# Fitting a minibinder to a strand edge of LSm5

The edge of a β-sheet poses a double chemical problem: its backbone needs hydrogen-bond partners, while the oily side chains around it need cover from water. The target here, fungal U6 snRNA-associated Sm-like protein LSm5, offers such an edge with acidic residues nearby. All structures and outcomes below are computed predictions, not experimental measurements.

Target sequence: MLVLLHPYLQVQNPPMSEASEPQTILPLEVIDKSVGKKIRVLLTNDKEFTGTLIGFDDFVNMVLEDVVEESNDGVSDKVIKKMLLNGGQVAMIVPS

Starting minibinder, 63 residues: SLYKKKYLIVPPVTEEKIKVIDRYLKRLVGKKISEEQRENIIRILKLNIGKPLIVIEIWVRVN

The predicted pose of the binder on its target:
């Protein structure tokens, strides 16, 4: 079962909403639309990676390609060709 | 200008994940988001501990 939750709706811009229609964005649909595109992932150990999403499963285990770790310096010496992330180690995904 | 940004919170929402996300959001305060927006996001996450996958959509400032 998927639950879409919009936080506070329009807290930062109260008069911006023109529609009273409910948001229908399903969470897995958001991930699915990102397949083949670069995404950023925030891990539970505060590490951040950017790579191309190749696939995922119902537990949000993911395969990324051409992965670069983001750092405070903004520079990474290493590109990881393929990376498997367990959904349990991922806190947040930021789609492009 | 403002644009919509989506953040996909991977379930389950836990206190551990909320702490990590808050550290990330704090880096954005004063640049892309306000302190009030950060506080509201964290409040919503705490209300949804243990719930399935959550998408948070907010308006962010272009810097």
């Amino acid at each position: 079962m998927l639950v879409l939750l919009h936080p506070y709706l329009q807290v930062q811009n109260p008069p911006m909403s023109e529609a009273s229609e409910p948001q229908t964005i399903l969470p897995l649909e958001v991930i699915d639309k990102s397949v083949g595109k670069k995404i950023r992932v925030l891990l539970t150990n505060d590490k951040e990676f950017t790579g191309t999403l190749i696939g995922f499963d119902d537990f949000v285990n993911m395969v990324l390609e051409d992965v670069v770790e983001e750092s405070n310096d903004g520079v990474s010496d290493k590109v990881i060709k393929k990376m498997l992330l367990n959904g349990g180690q991922v806190a947040m995904i930021v789609p492009s | 200008s403002l644009y919509k940004k989506k953040y996909l919170i991977v379930p389950p929402v836990t206190e551990e994940k909320i702490k990590v996300i808050d550290r990330y959001l704090k880096r954005l305060v004063g640049k892309k988001i306000s302190e009030e927006q950060r506080e509201n996001i964290i409040r919503i996450l705490k209300l949804n501990i243990g719930k399935p996958l959550i998408v948070i959509e907010i308006w962010v400032r272009v810097n």

In the starting model, L8 of the binder's first strand pairs its backbone with target I93. Along the binder's first helix, V20, I21 and Y24 cover a patch that includes target L42, A91 and M92, while binder R23 and R27 form salt bridges with target D46 and E48. Binder L53 and V55 rest against target P27.

## The first strand and its adjoining loop

What is the verdict on P11→L? It is predicted to be beneficial. The loop proline has no lasting partner, whereas leucine reaches the nonpolar target V60. The binder's strand also changes register: L8 moves onto target M92 and V94, replacing Y7 there, and I9 takes over the backbone pairing with target I93. Both the added hydrophobic contact and release from proline's rigid ring may contribute. This mutant becomes the current lead.

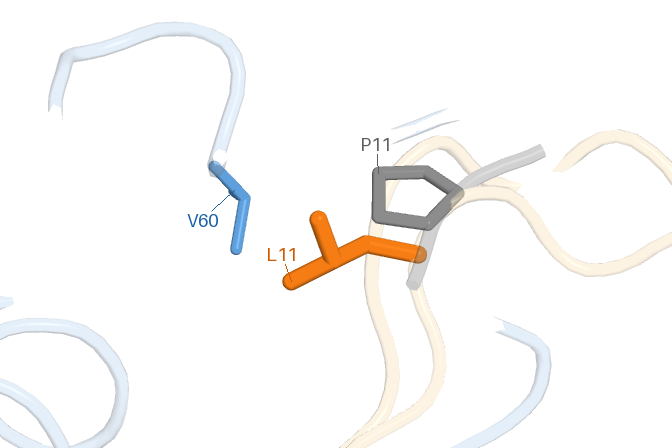
P11→L near target V60, with the old side chain in gray, the new one in orange and the target in blue. Only one of the repeated predictions is pictured each time, with dashes for its possible hydrogen bonds; the text goes by what most predictions agree on, which may be fewer bonds.

Might a mutant with S1→Q, I9→S and R23→K be expected to bind more poorly? Yes, far poorer binding is expected. Serine keeps the backbone bond to target I93 but gives up isoleucine's packing among target V30, I31, I93 and P95. Binder K23 preserves the salt bridge to target D46, and position 1 stays unengaged, so the lost hydrophobic cover is the likeliest cause. The current lead stands.

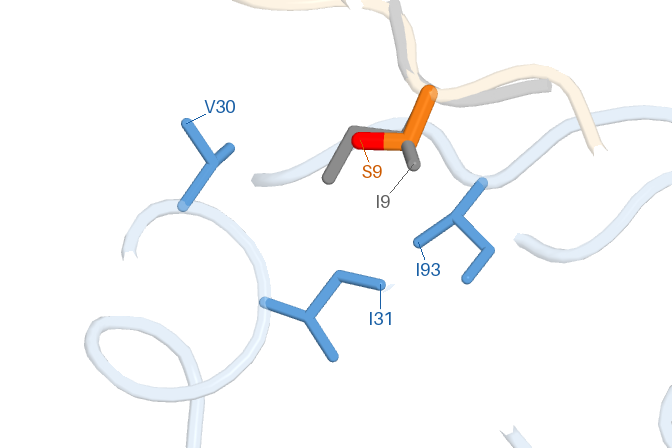
I9→S beside target V30, I31 and I93.

## The helices and the second strand

Does the Q37→T mutant hold onto the target as well as the current lead? Yes, about as well, by prediction. Glutamine in the second helix touches target V3, and the shorter threonine loses that contact, which suggests it matters little. The substitution is not carried forward.

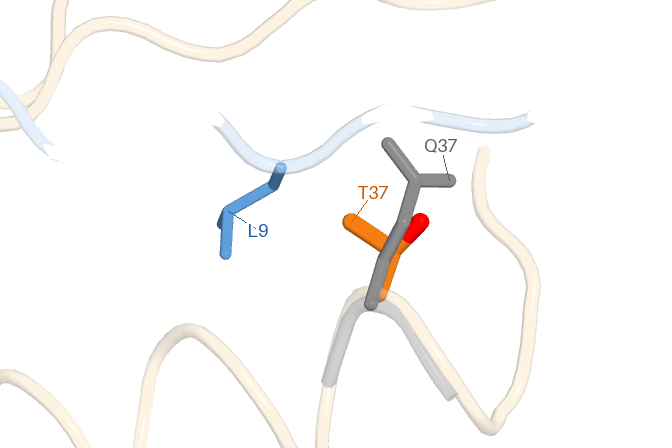
Q37→T, shown with target L9.

Is I21→L tolerated without loss of affinity? No, much of the predicted affinity is lost. From the first helix, isoleucine leans on target M92, while leucine also reaches target L42 and A91. Yet the binder shifts, and its V20 leaves target D46. Moving the side chain's branch point may disturb how the helix sits, so wider contact need not mean a better fit. I21 stays.

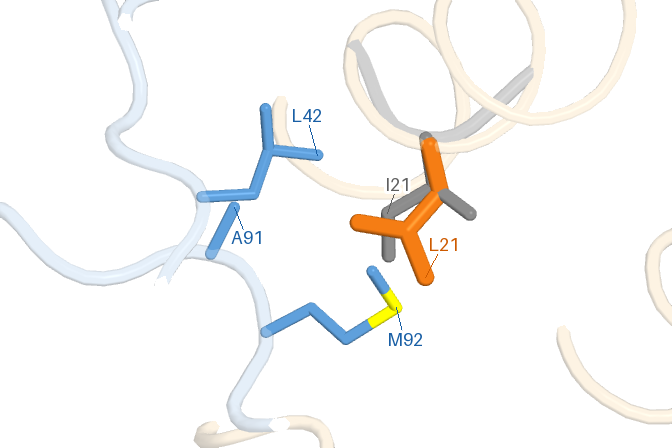
I21→L among target L42, A91 and M92.

What is the verdict on Y3→M, V55→L and R61→L together? The prediction is neutral. On the second strand, L55 keeps valine's contact with target P27 and adds target V30. Binder position 3 loses touch with target M1, and position 61 has no steady partner either way. Gains and losses may cancel, or each may be minor. The current lead is unchanged.

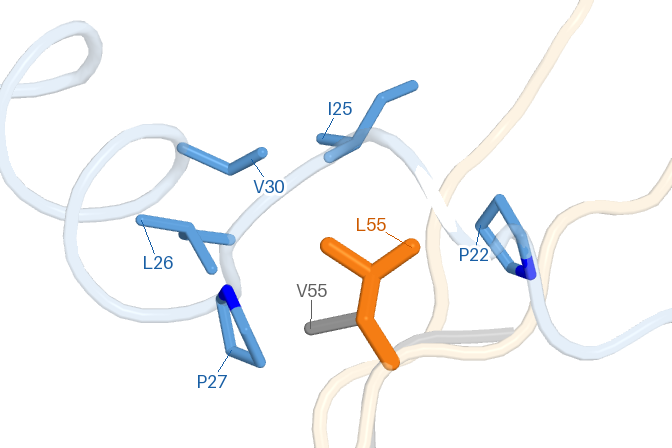
V55→L near target I25, P27 and V30.

Might the Q37→R mutant bind more poorly? Yes, poorer binding is expected. Arginine trades the contact with target V3 for a hydrogen bond to target N13, and the pose moves. Threonine loses the same contact harmlessly, so arginine's length or charge is the more plausible problem. Q37 is retained.

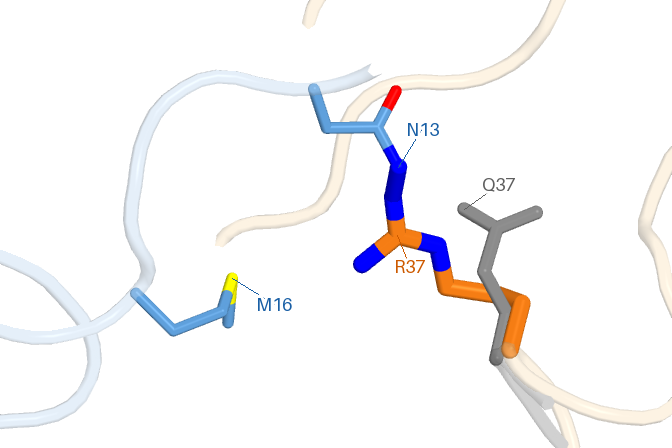
Q37→R with target N13 and M16.

With K32→F, I41→V and N48→F, does the binder hold on as well as before? Yes, about equally well in the model. None of the original residues engages the target steadily, and of their replacements only F48 does, meeting target L9. Extra hydrophobic contact with this N-terminal stretch of the target seems to offer little, and the set is not kept.

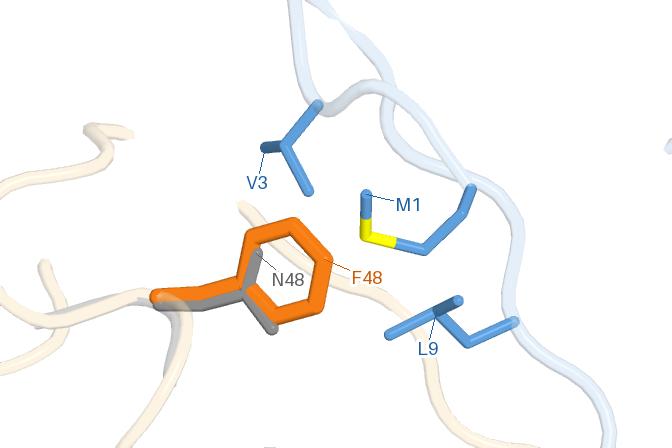
N48→F near target M1, V3 and L9.

Are K51→M and E57→I tolerated without loss of affinity? Yes, computed affinity is essentially unchanged. Binder position 51, previously free, now grazes target L5. Position 57 goes from brushing target H6 to lying against target I25. That nonpolar pairing looks sensible but brings no evident net gain, and neither substitution is adopted.

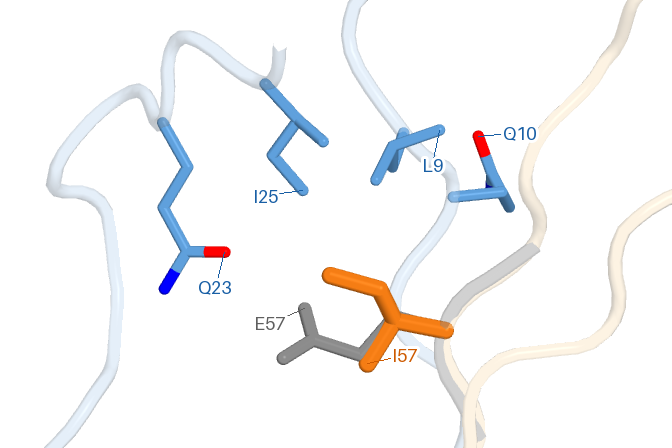
E57→I with target L9, Q10, Q23 and I25.

## Around target M92 and I93

How does Y24→F fare? It is predicted to be neutral. Phenylalanine covers target L42, E48 and M92 just as tyrosine does, which suggests that the ring does the work and the hydroxyl is dispensable. The current lead keeps tyrosine.

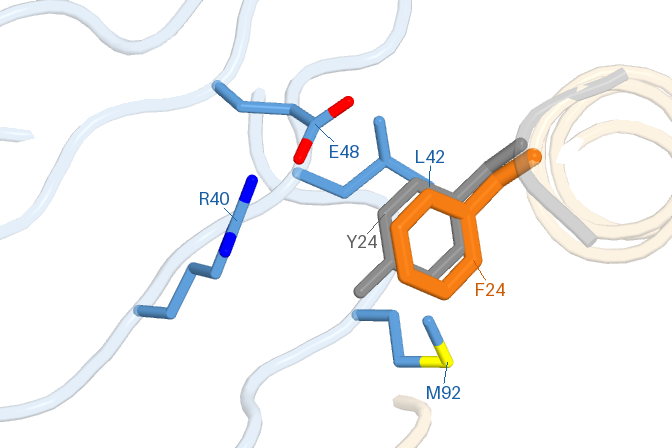
Y24→F among target R40, L42, E48 and M92.

Should I9→W with I44→F be expected to weaken binding? Yes, a large loss is predicted. Tryptophan retains the backbone bond and the contacts with target V30, I31 and I93, but loses target P95 as the pose changes. Binder position 44, formerly unengaged, only skims target Q10. Taken with the serine mutant, this suggests that position 9 needs a medium-sized hydrophobe, although neither mutant isolates it. The pair is dropped.

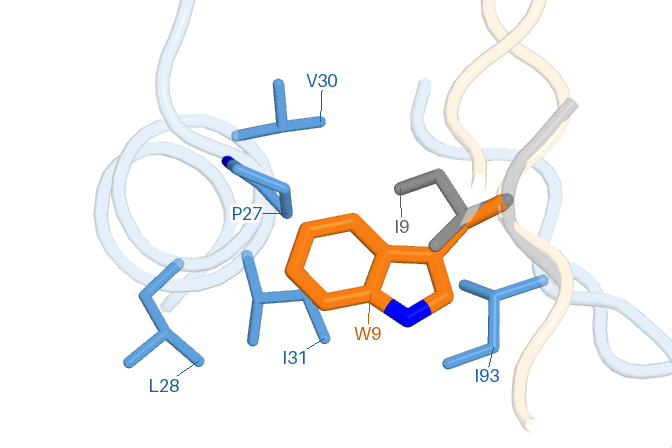
I9→W beside target P27, L28, V30, I31 and I93.

Does a mutant carrying I21→A, Y24→F and V55→H hold on as well as the current lead? No, it is modelled to hold on less well. Alanine still meets target M92, but has less surface to offer. Binder F24 exchanges target E48 for V94, and binder R27 comes near the like-charged target R40. Histidine spreads beyond target P27 to I25, L26 and V30, and hydrogen-bonds to the backbone of target I25. Since Y24→F is neutral alone, suspicion falls on the other substitutions. None is kept.

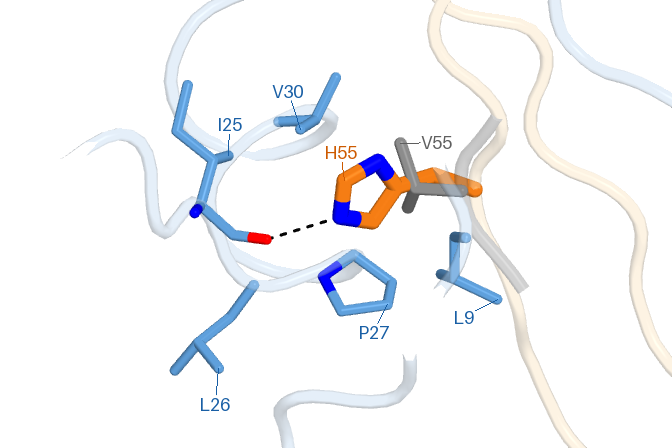
V55→H near target I25, L26, P27 and V30.

Can the binder take L8→K, Y24→H and I58→R without losing affinity? No, predicted affinity falls sharply. The mutant cannot be placed reliably on the target, so its contacts are unknown. In the current lead, L8 covers target M92 and V94, Y24 covers target L42, E48 and M92, and I58 has no steady target partner. Making these positions charged or polar could harm the interface, the binder's fold or both. The current lead stands.

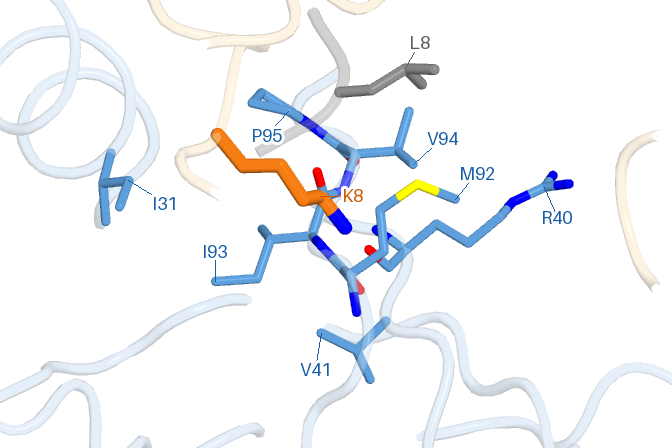
L8→K overlaid on the earlier design's pose, near target M92, I93 and V94.

## Around target P27 and P95, and along the helices

What is the verdict on Y7→Q, P52→K and L53→D? Together they are predicted to be beneficial. Binder position 7 moves from target P95 to V30, position 52 remains free, and aspartate stays against target P27 as leucine did. In the adjusted pose, binder V55 also reaches target I25. No new salt bridge appears, and the contacts do not clearly explain the gain. All three substitutions enter the current lead.

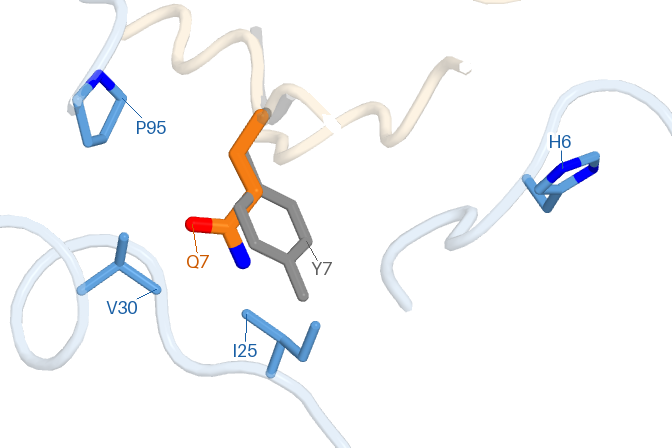
Y7→Q with target H6, I25, V30 and P95.

Might K6→V with V55→I make binding poorer? No, this mutant is expected to bind better. Isoleucine keeps valine's contacts with target I25 and P27 and extends to target V30. Binder K6 only brushes target V94, P95 and S96, and its replacement just grazes target V94. Binder Q7 gains target P95, while binder R27 loses its salt bridge to target E48. Leucine at 55 also reached target V30 in a neutral mutant, so that contact may not suffice; the preference of β-branched residues for strands may help. Both substitutions join the current lead.

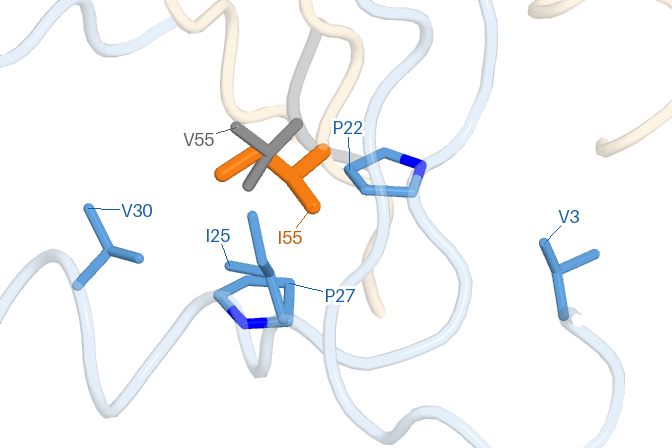
V55→I near target I25, P27 and V30.

Does the binder hold on as well after Q7→F, V10→L and N40→W? No, its predicted hold is far weaker. Binder F7 adds target I25 to the existing P95 contact, position 10 stays on target M92, and the formerly free position 40 meets target V11, Q12 and N13. However, binder I9 stops packing against target I93, so peripheral gains may come at the expense of the central fit. The set is discarded.

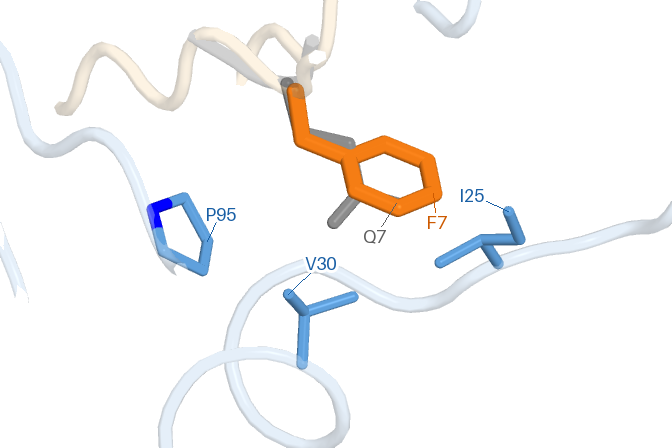
Q7→F beside target I25, V30 and P95.

Are I41→F and I55→F tolerated with affinity intact? No, the computed loss is large. Binder position 41 newly reaches target M92, while F55 keeps target I25 and V30 but loses P27. Binder I9 also loses its packing with target I93, and binder L11 moves from target V60 to P27. The bulky rings plausibly push the binder out of its seat, and neither is kept.

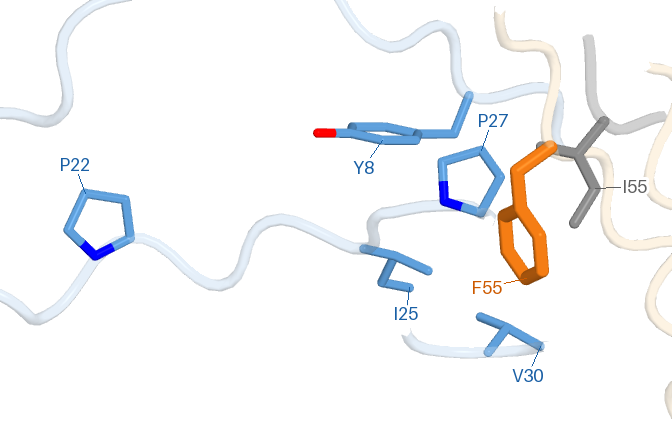
I55→F with target Y8, P22, I25, P27 and V30.

How does Q7→F fare when paired with K17→I? The combination is predicted to be detrimental. Binder position 7 touches target P95 either way. Isoleucine at 17 stays against target A91 but cannot make lysine's hydrogen bond to the backbone of target V90, and a restored salt bridge from binder R27 to target E48 does not rescue the mutant. The missing hydrogen bond may matter, but Q7→F appears in another weaker mutant too. The current lead stands.

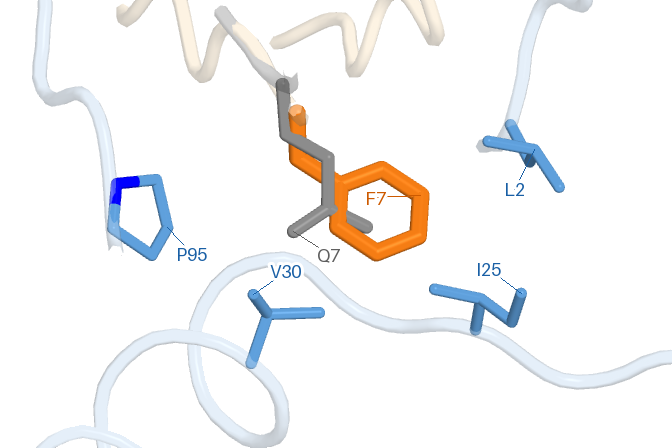
Q7→F near target L2, I25, V30 and P95.

Might the E36→Q mutant bind more poorly? No, similar binding is expected. Although the pose moves, neither side chain engages the target steadily from this spot on the second helix, so the charge appears unimportant. The substitution is not adopted.

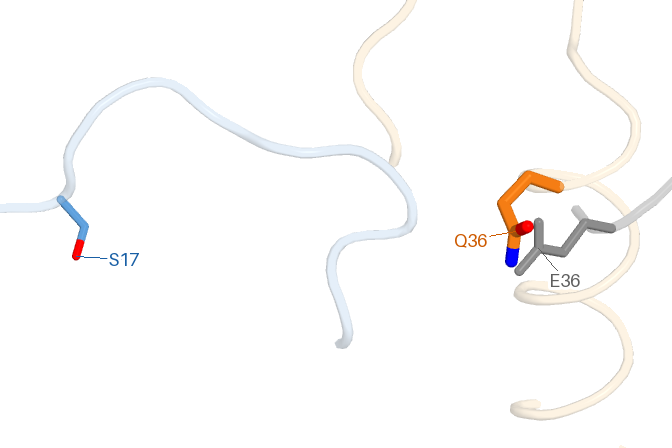
E36→Q, shown with target S17.

## The whole interface

The best design carries K6→V, Y7→Q, P11→L, P52→K, L53→D and V55→I. It is predicted to bind far better than the starting design, and its interface is modelled with confidence.

Final sequence: SLYKKVQLIVLPVTEEKIKVIDRYLKRLVGKKISEEQRENIIRILKLNIGKKDIIIEIWVRVN

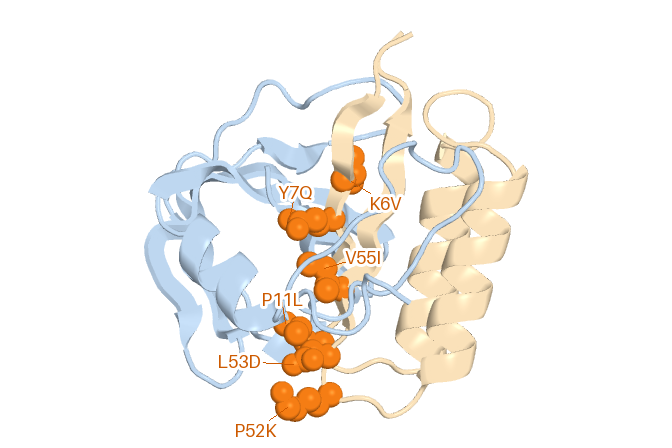
The final complex, with the target in pale blue, the binder in pale orange and the side chains that differ from the start as orange spheres.

The predictions favor a binder strand paired with the backbone of target I93 and lined with medium-sized hydrophobes: L8 over target M92 and V94, I9 among target V30, I31, I93 and P95, and the adjoining L11 on target V60. On the first helix, they favor isoleucine at 21 against target M92 and accept tyrosine or phenylalanine at 24. The best design also keeps polar links from K17 to the backbone of target V90 and from R23 to target D46. At binder position 55, an aliphatic side chain such as isoleucine appears to suit target I25, P27 and V30.

Judging partly from combined substitutions, the predictions disfavor a tiny or very large residue at binder position 9, charge at 8, leucine or alanine at 21, arginine at 37, and phenylalanine at 7 or 55. Added contacts with the target's N-terminal stretch bring no evident benefit, so the models put the close fit along the strand edge first.